# Side-chain swaps in a nanobody against an mRNA interferase

An arginine follows directly on a glutamate in one strand of the target, an mRNA interferase from an Actinomycetota bacterium, presenting a nanobody binder with both charges in a short stretch. Every structure and binding change here is computed by a model, not measured.

Target sequence: MTRYGAARPARPDKVERGQIWIVDFEPVLGKEMNKERPALVLSYDILNSSGWRLATVIPFSTKRMEGNELRLEVRPPLGGLRETSFAVCDYLRTISQARLMSYLGRLPAGLISEIGERVRISLEI

Starting binder: DVQLQESGGGLVQAGGSLRLSCAASGSISKFWVSGWWRQAPGKEREFVARIISNGDTDLADSVKGRFTISIDSAENTLALQMNRLKPEDTAVYYCFARDDDKYWGQGTQVTVSS

The two are predicted to dock like this:
Amino acid sequence: MTRYGAARPARPDKVERGQIWIVDFEPVLGKEMNKERPALVLSYDILNSSGWRLATVIPFSTKRMEGNELRLEVRPPLGGLRETSFAVCDYLRTISQARLMSYLGRLPAGLISEIGERVRISLEI
Amino acid sequence: DVQLQESGGGLVQAGGSLRLSCAASGSISKFWVSGWWRQAPGKEREFVARIISNGDTDLADSVKGRFTISIDSAENTLALQMNRLKPEDTAVYYCFARDDDKYWGQGTQVTVSS
């Protein structure tokens, strides 16, 4: 029986693109997104498996921002999220994998692609 | 706006048990992190236990093996089972939950007599 009405996902052995984790973003400076929050691993698995133990992630917020096209809505239960969340695609951050606390689930490939497009837009690539 | 209300505090003899509950006005299971903090007289508020939205738990070293944290989805409550209580566990216990916003309960007194 699950505590939350859904099966608890097993913690993966390695960090991979498409995984959503609760990430500890502290300490932070200025307007950086802070605190424990869900984030999507967006970096390619070659980079994720390097000896540097880094990952590039996209944080989520529960707050909608009208007119901000760089936020992508993701509805539960996608990615293991429990409430409607918004990928904040211009707040991508490269972090130590040591900041990854708890695995939530994997985001569908289509949504990963949509987030990637918003990152490309934010970087003019 | 979410409101949290603790219950189950009281006076108990050392070695005894108590179960604290935290009722939420919204769904408790949606929060990224939920948990318990405590504050003894003259001390800073300290972490006791937390549960992550995926069910992972983390407890302060001082309470590992004695306390258990859980969410009861049917009752929509966060619970703290406290066993083998010690006088050092005497404190006001606060329910805590968060997503982008932080929410605290009003606190419930736990007193452990020797």
């Amino acid at each position: 029986m699950t505590r939350y009405g859904a099966a608890r996902p097993a913690r993966p052995d390695k960090v991979e693109r498409g995984q959503i984790w609760i990430v500890d973003f502290e300490p932070v400076l200025g307007k950086e997104m802070n605190k424990e929050r869900p984030a999507l691993v967006l970096s390619y698995d070659i980079l994720n498996s390097s000896g540097w133990r880094l990952a590039t992630v996209i944080p989520f917020s529960t707050k909608r921002m009208e007119g901000n096209e760089l936020r992508l809505e993701v509805r539960p239960p996608l990615g293991g999220l429990r409430e409607t969340s918004f990928a904040v695609c211009d707040y991508l951050r490269t972090i130590s994998q040591a900041r990854l606390m708890s695995y939530l689930g994997r985001l569908p490939a289509g949504l990963i692609s949509e987030i990637g497009e918003r990152v490309r837009i934010s970087l003019e690539i | 706006d979410v409101q949290l209300q603790e219950s189950g505090g009281g006076l108990v003899q050392a070695g005894g048990s108590l179960r604290l509950s935290c009722a939420a006005s919204g769904s408790i299971s949606k929060f990224w992190v939920s948990g318990w903090w405590r504050q003894a007289p003259g001390k800073e508020r300290e972490f006791v236990a937390r549960i992550i939205s995926n069910g992972d738990t983390d407890l302060a070293d001082s309470v590992k093996g004695r306390f258990t944290i859980s969410i009861d989805s049917a009752e929509n409550t966060l619970a703290l089972q406290m066993n083998r209580l010690k006088p050092e566990d005497t404190a006001v216990y606060y329910c805590f939950a968060r997503d982008d916003d932080k929410y605290w309960g009003q606190g419930t007194q736990v007193t452990v007599s020797s």

Numbering runs sequentially along each chain, without an antibody scheme. That arginine, target R37, initially pairs with binder D100, and target E36 with binder R50 and R98. Each design makes swaps in the parent, the best binder so far, and is discarded unless it becomes the new parent.

## S29->R + K102->R

How would binding shift with S29->R + K102->R? It would probably stay about the same. Binder R29 still rests on target Y4 but approaches the like-charged R82. Binder position 102 leaves the positive target K35 for M33, so one repulsion may simply replace another.

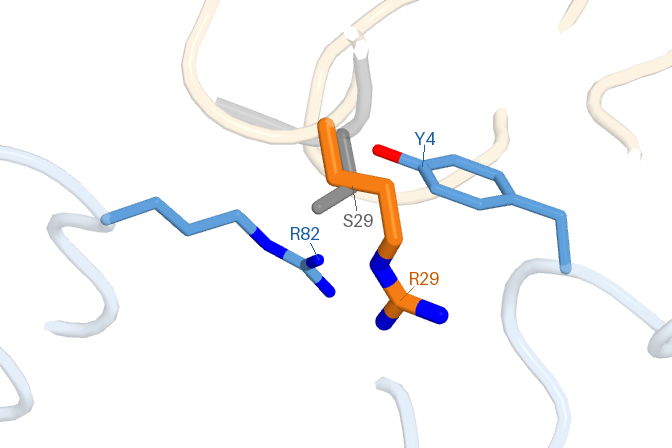
S29->R near target Y4 and R82, with the old side chain gray, the new one orange and target residues blue. In every panel, a dashed line is a polar contact in that particular model; the description keeps to bonds found in a majority of the models.

## I51->V + R98->H

Does I51->V + R98->H raise, lower or preserve binding? The model says it raises it, making this the parent. In CDR3, histidine replaces a salt bridge to target E36 with a hydrogen bond and packing, and plausibly relieves repulsion from target R37. Binder D100 gains a backbone hydrogen bond to target K35, while V51 nearly loses target Y4. Neither swap is tested alone.

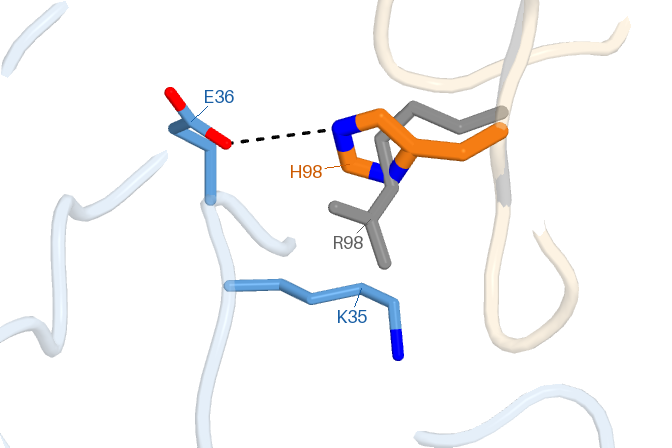
R98->H beside target K35 and E36.

## S53->N + D56->N

Does S53->N + D56->N strengthen binding? No, predicted binding weakens. In CDR2, N53 fits more closely against target I22, R82 and L104. Neutral N56, however, keeps only a hydrogen bond to target R8 where aspartate made a salt bridge, a possible cause of the loss.

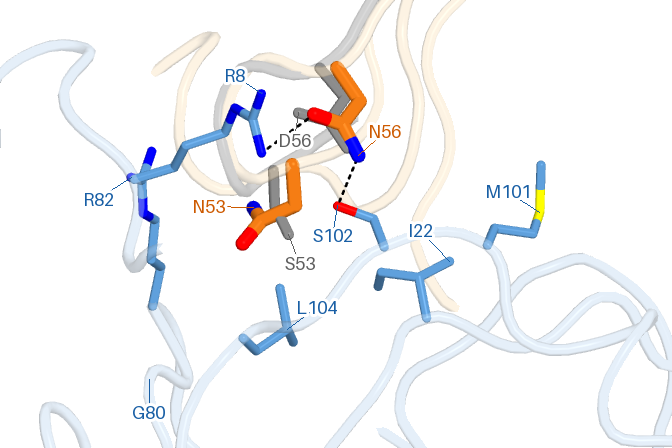
S53->N + D56->N among target R8, I22, R82, S102 and L104.

## D56->G + H98->N

Would the binder bind better or worse after D56->G + H98->N? Far worse, the model predicts, and it finds no reliable placement. Glycine removes the carboxylate that held target R8 and S102, and asparagine removes the ring lying against target K35 and E36. Either loss could be responsible.

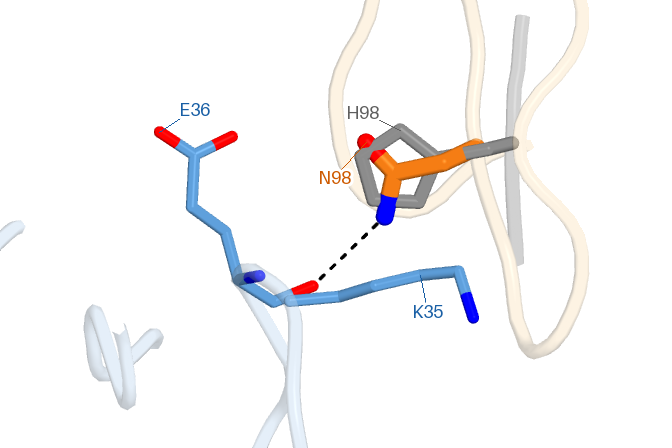
H98->N with target K35 and E36.

## I52->A + H98->F

Would the I52->A + H98->F variant bind better or worse than the parent? Worse, by prediction. Alanine in CDR2 falls short of target I22 and only grazes S102. Phenylalanine cannot hydrogen-bond to target E36 and finds no lasting contact, suggesting that a ring alone is insufficient at binder position 98.

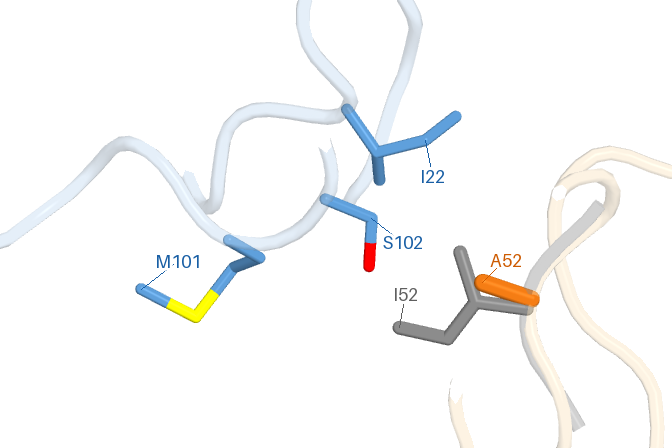
I52->A facing target I22, M101 and S102.

## R50->Y + D99->R

Does R50->Y + D99->R leave binding unchanged? No, computed binding falls sharply. Binder R99 turns a repulsion with target E83 into a salt bridge. But Y50 abandons the salt bridge to target E36 and leans on M101, while binder H98 now hydrogen-bonds to E36's backbone instead. Leaving that carboxylate without its partners may outweigh the new pairing.

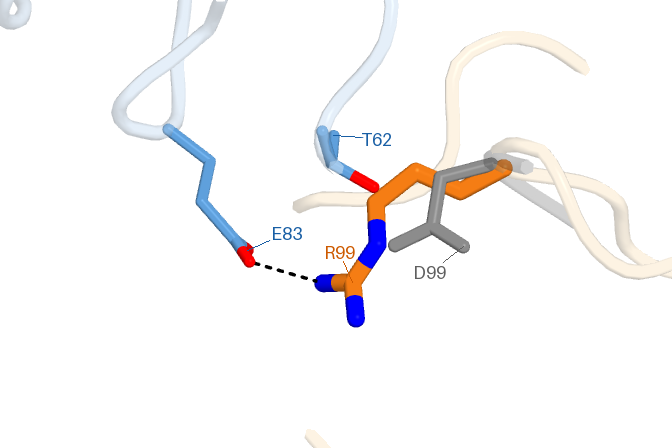
D99->R beside target T62 and E83.

## S53->N + D100->N

How would binding shift with S53->N + D100->N? It would likely weaken greatly, and no dependable complex emerges. In the parent, CDR3's D100 pairs with target R37 and hydrogen-bonds to S61 and T62. Asparagine has a similar shape but no charge. Since N53 appeared earlier in a design that still docked, suspicion falls on position 100.

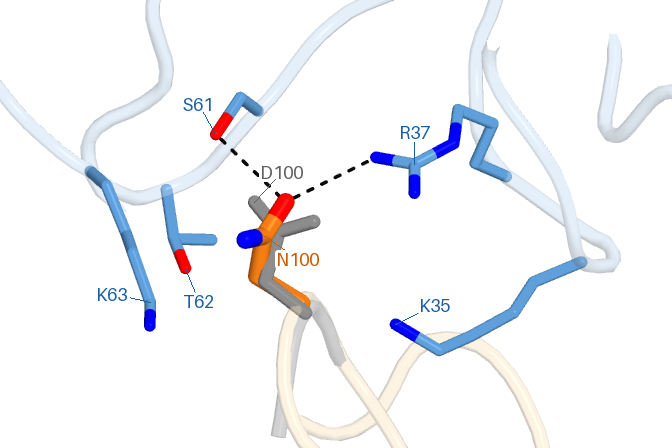
D100->N with target K35, R37, S61, T62 and K63.

## F31->H + D100->H

Does F31->H + D100->H raise, lower or preserve binding? It is predicted to lower it severely, again leaving the placement uncertain. CDR1's F31 only brushes target E83, so the likelier cause is exchanging binder D100 for a bulkier ring that offers target R37 no negative charge.

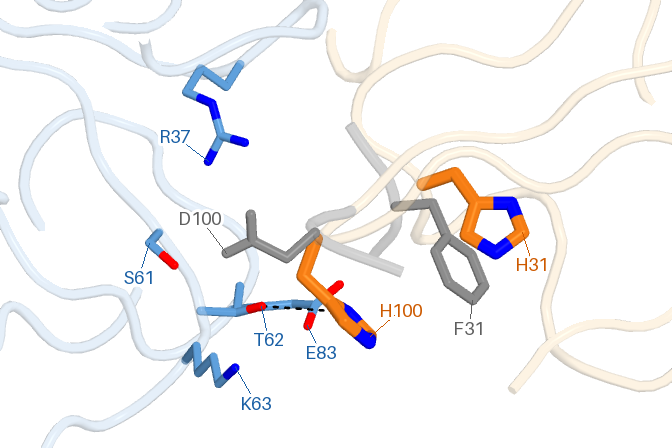
F31->H + D100->H with target R37, S61, T62, K63 and E83.

## S29->N + N54->F

Does S29->N + N54->F strengthen binding? No, modelled binding weakens. Binder N29 trades packing on target Y4 for a backbone hydrogen bond to R82. In CDR2, F54 lies against target R8, P9 and R82, giving up asparagine's hydrogen bond to the Y103 backbone, which the new packing may not repay.

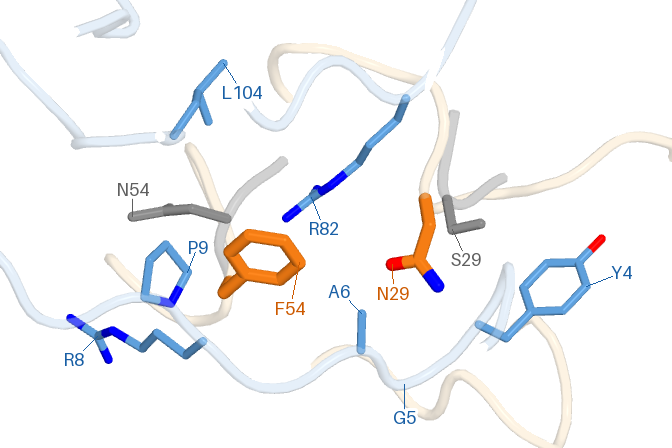
S29->N + N54->F near target Y4, R8, P9, R82 and L104.

## K30->H + N54->F

Would the binder bind better or worse after K30->H + N54->F? Much worse, according to the model. Binder F54 again lacks the bond to target Y103, and H30 withdraws from target E83, which lysine packed against. The steeper drop hints that CDR1's lysine helps, though the accompanying swap at 29 is also absent here.

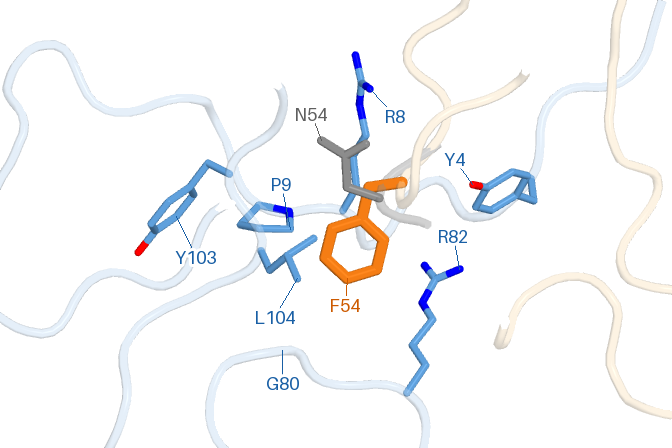
N54->F among target R8, P9, R82, Y103 and L104.

## V51->W + I52->M

Would the V51->W + I52->M variant bind better or worse than the parent? Better, by prediction, and it becomes the parent. Flexible methionine keeps isoleucine's contacts with target I22 and S102 and also reaches M101, plausibly covering this partly nonpolar surface more fully. Binder N54 adds a hydrogen bond to target S102. W51 has no persistent target contact, so the contacts leave its contribution unexplained.

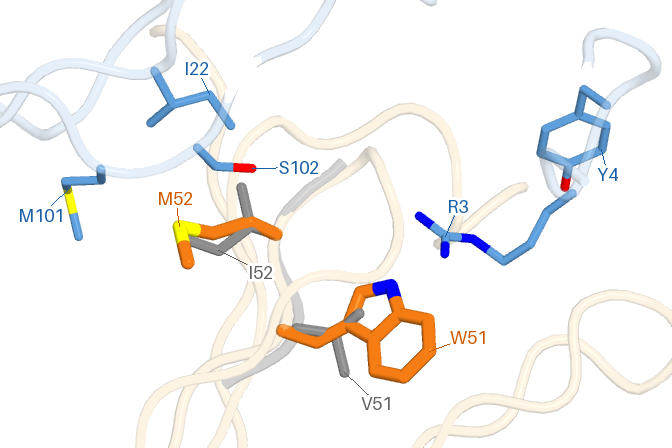
V51->W + I52->M with target Y4, I22, M101 and S102.

## D99->E + D100->P

Does D99->E + D100->P leave binding unchanged? No, predicted binding drops steeply, with no trustworthy docked arrangement. Binder E99 retains the charge that sat near target E83. Proline removes the carboxylate serving target R37, S61 and T62 and constrains CDR3's backbone, making it the stronger suspect.

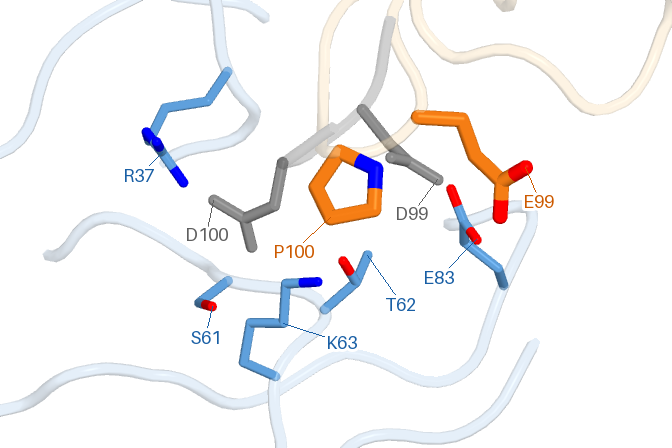
D99->E + D100->P laid onto the earlier design's pose, with target R37, S61, T62, K63 and E83.

## V33->L + G55->V

How would binding shift with V33->L + G55->V? It would probably weaken a great deal. Contact grows at both positions: binder L33 meets target E36, and V55 meets target Y4 and R8. Yet binder M52 loses target I22. Perhaps branched valine distorts a CDR2 turn suited to glycine, although leucine may contribute.

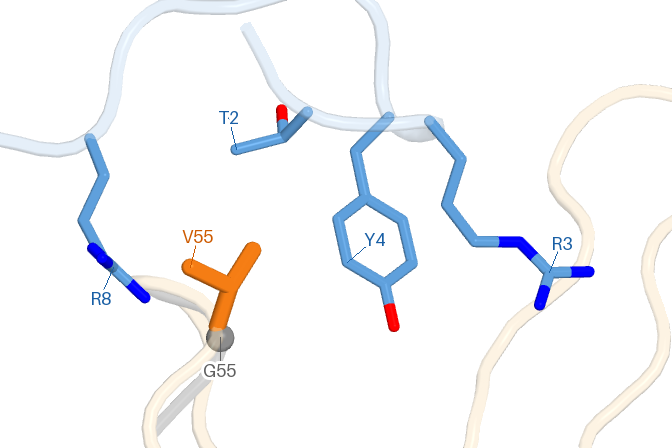
G55->V near target R3, Y4 and R8.

## S53->D + G55->S

Does S53->D + G55->S raise, lower or preserve binding? The prediction is that it lowers it. Binder D53 forms salt bridges with target R8 and R82, and S55 makes no consistent contact. Between them, binder N54 loses its hydrogen bonds to target S102 and Y103, so the new charge pairs may come at the expense of CDR2's fit.

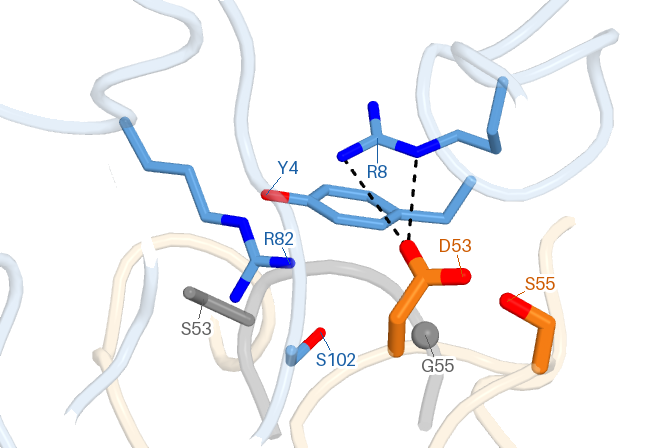
S53->D + G55->S with target Y4, R8, R82 and S102, the old binder laid onto the new pose.

## F31->Y + N54->Y

Does F31->Y + N54->Y strengthen binding? No, it is expected to weaken. Binder Y31 stays clear of the target. Y54 packs broadly and hydrogen-bonds to the backbone of target G80, but forfeits the bonds to S102 and Y103, while binder M52 slips off target I22. As with phenylalanine, added bulk seems a poor substitute.

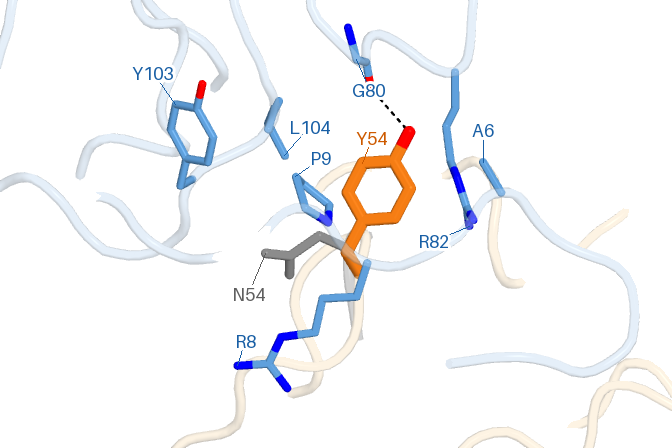
N54->Y among target R8, P9, G80, R82, Y103 and L104.

## S29->G + N54->P

Would the binder bind better or worse after S29->G + N54->P? Worse, the model suggests. Binder G29 and several other residues gain backbone hydrogen bonds to target R82, indicating a shifted fit. Proline touches only target R8 and cannot donate hydrogen bonds, so it probably suffers from losing S102 and Y103. Binder M52 again leaves target I22.

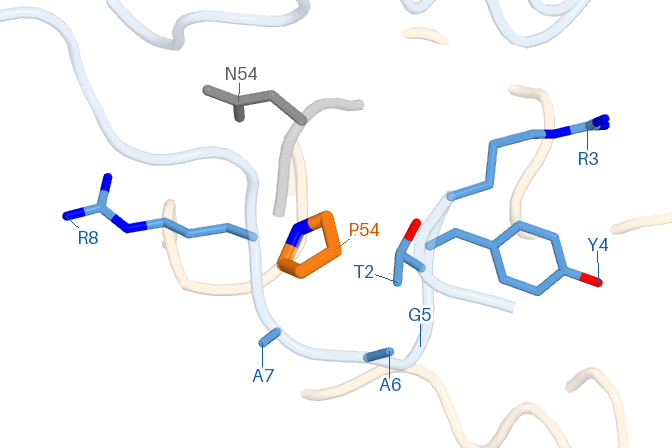
N54->P beside target residues T2 to R8, the old binder laid onto the new pose.

## What the target wants

The best design carries I51->W + I52->M + R98->H. It has a confidently modelled interface and is predicted to bind far better than the start.

Final binder: DVQLQESGGGLVQAGGSLRLSCAASGSISKFWVSGWWRQAPGKEREFVARWMSNGDTDLADSVKGRFTISIDSAENTLALQMNRLKPEDTAVYYCFAHDDDKYWGQGTQVTVSS

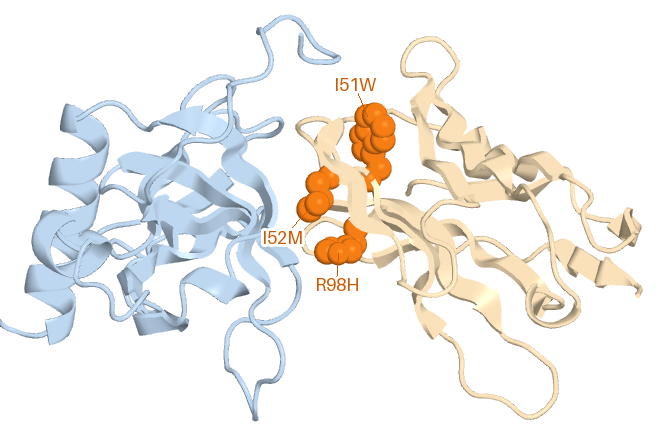
The final complex, with the target pale blue, the binder pale orange and the side chains that differ from the start as orange spheres.

Because swaps come in pairs, individual roles remain inferences. In CDR3, the predictions favor aspartate at 100, meeting target R37, S61 and T62; every design replacing it loses a reliable placement. They also favor histidine at 98 and arginine at 50, both engaging target E36.

In CDR2, they favor methionine at 52 over target I22 and M101, a compact hydrogen-bonding asparagine at 54 for target S102 and Y103, glycine at 55, and aspartate at 56 for target R8. Binder K30 pairs with target E83, and the unvaried W32 and D101 contact target R37 and K63, respectively.

The predictions argue against neutralizing binder D56 or D100, shrinking position 52, and placing aromatic rings or proline at 54. New salt bridges and extra packing are unpromising when they displace these existing contacts.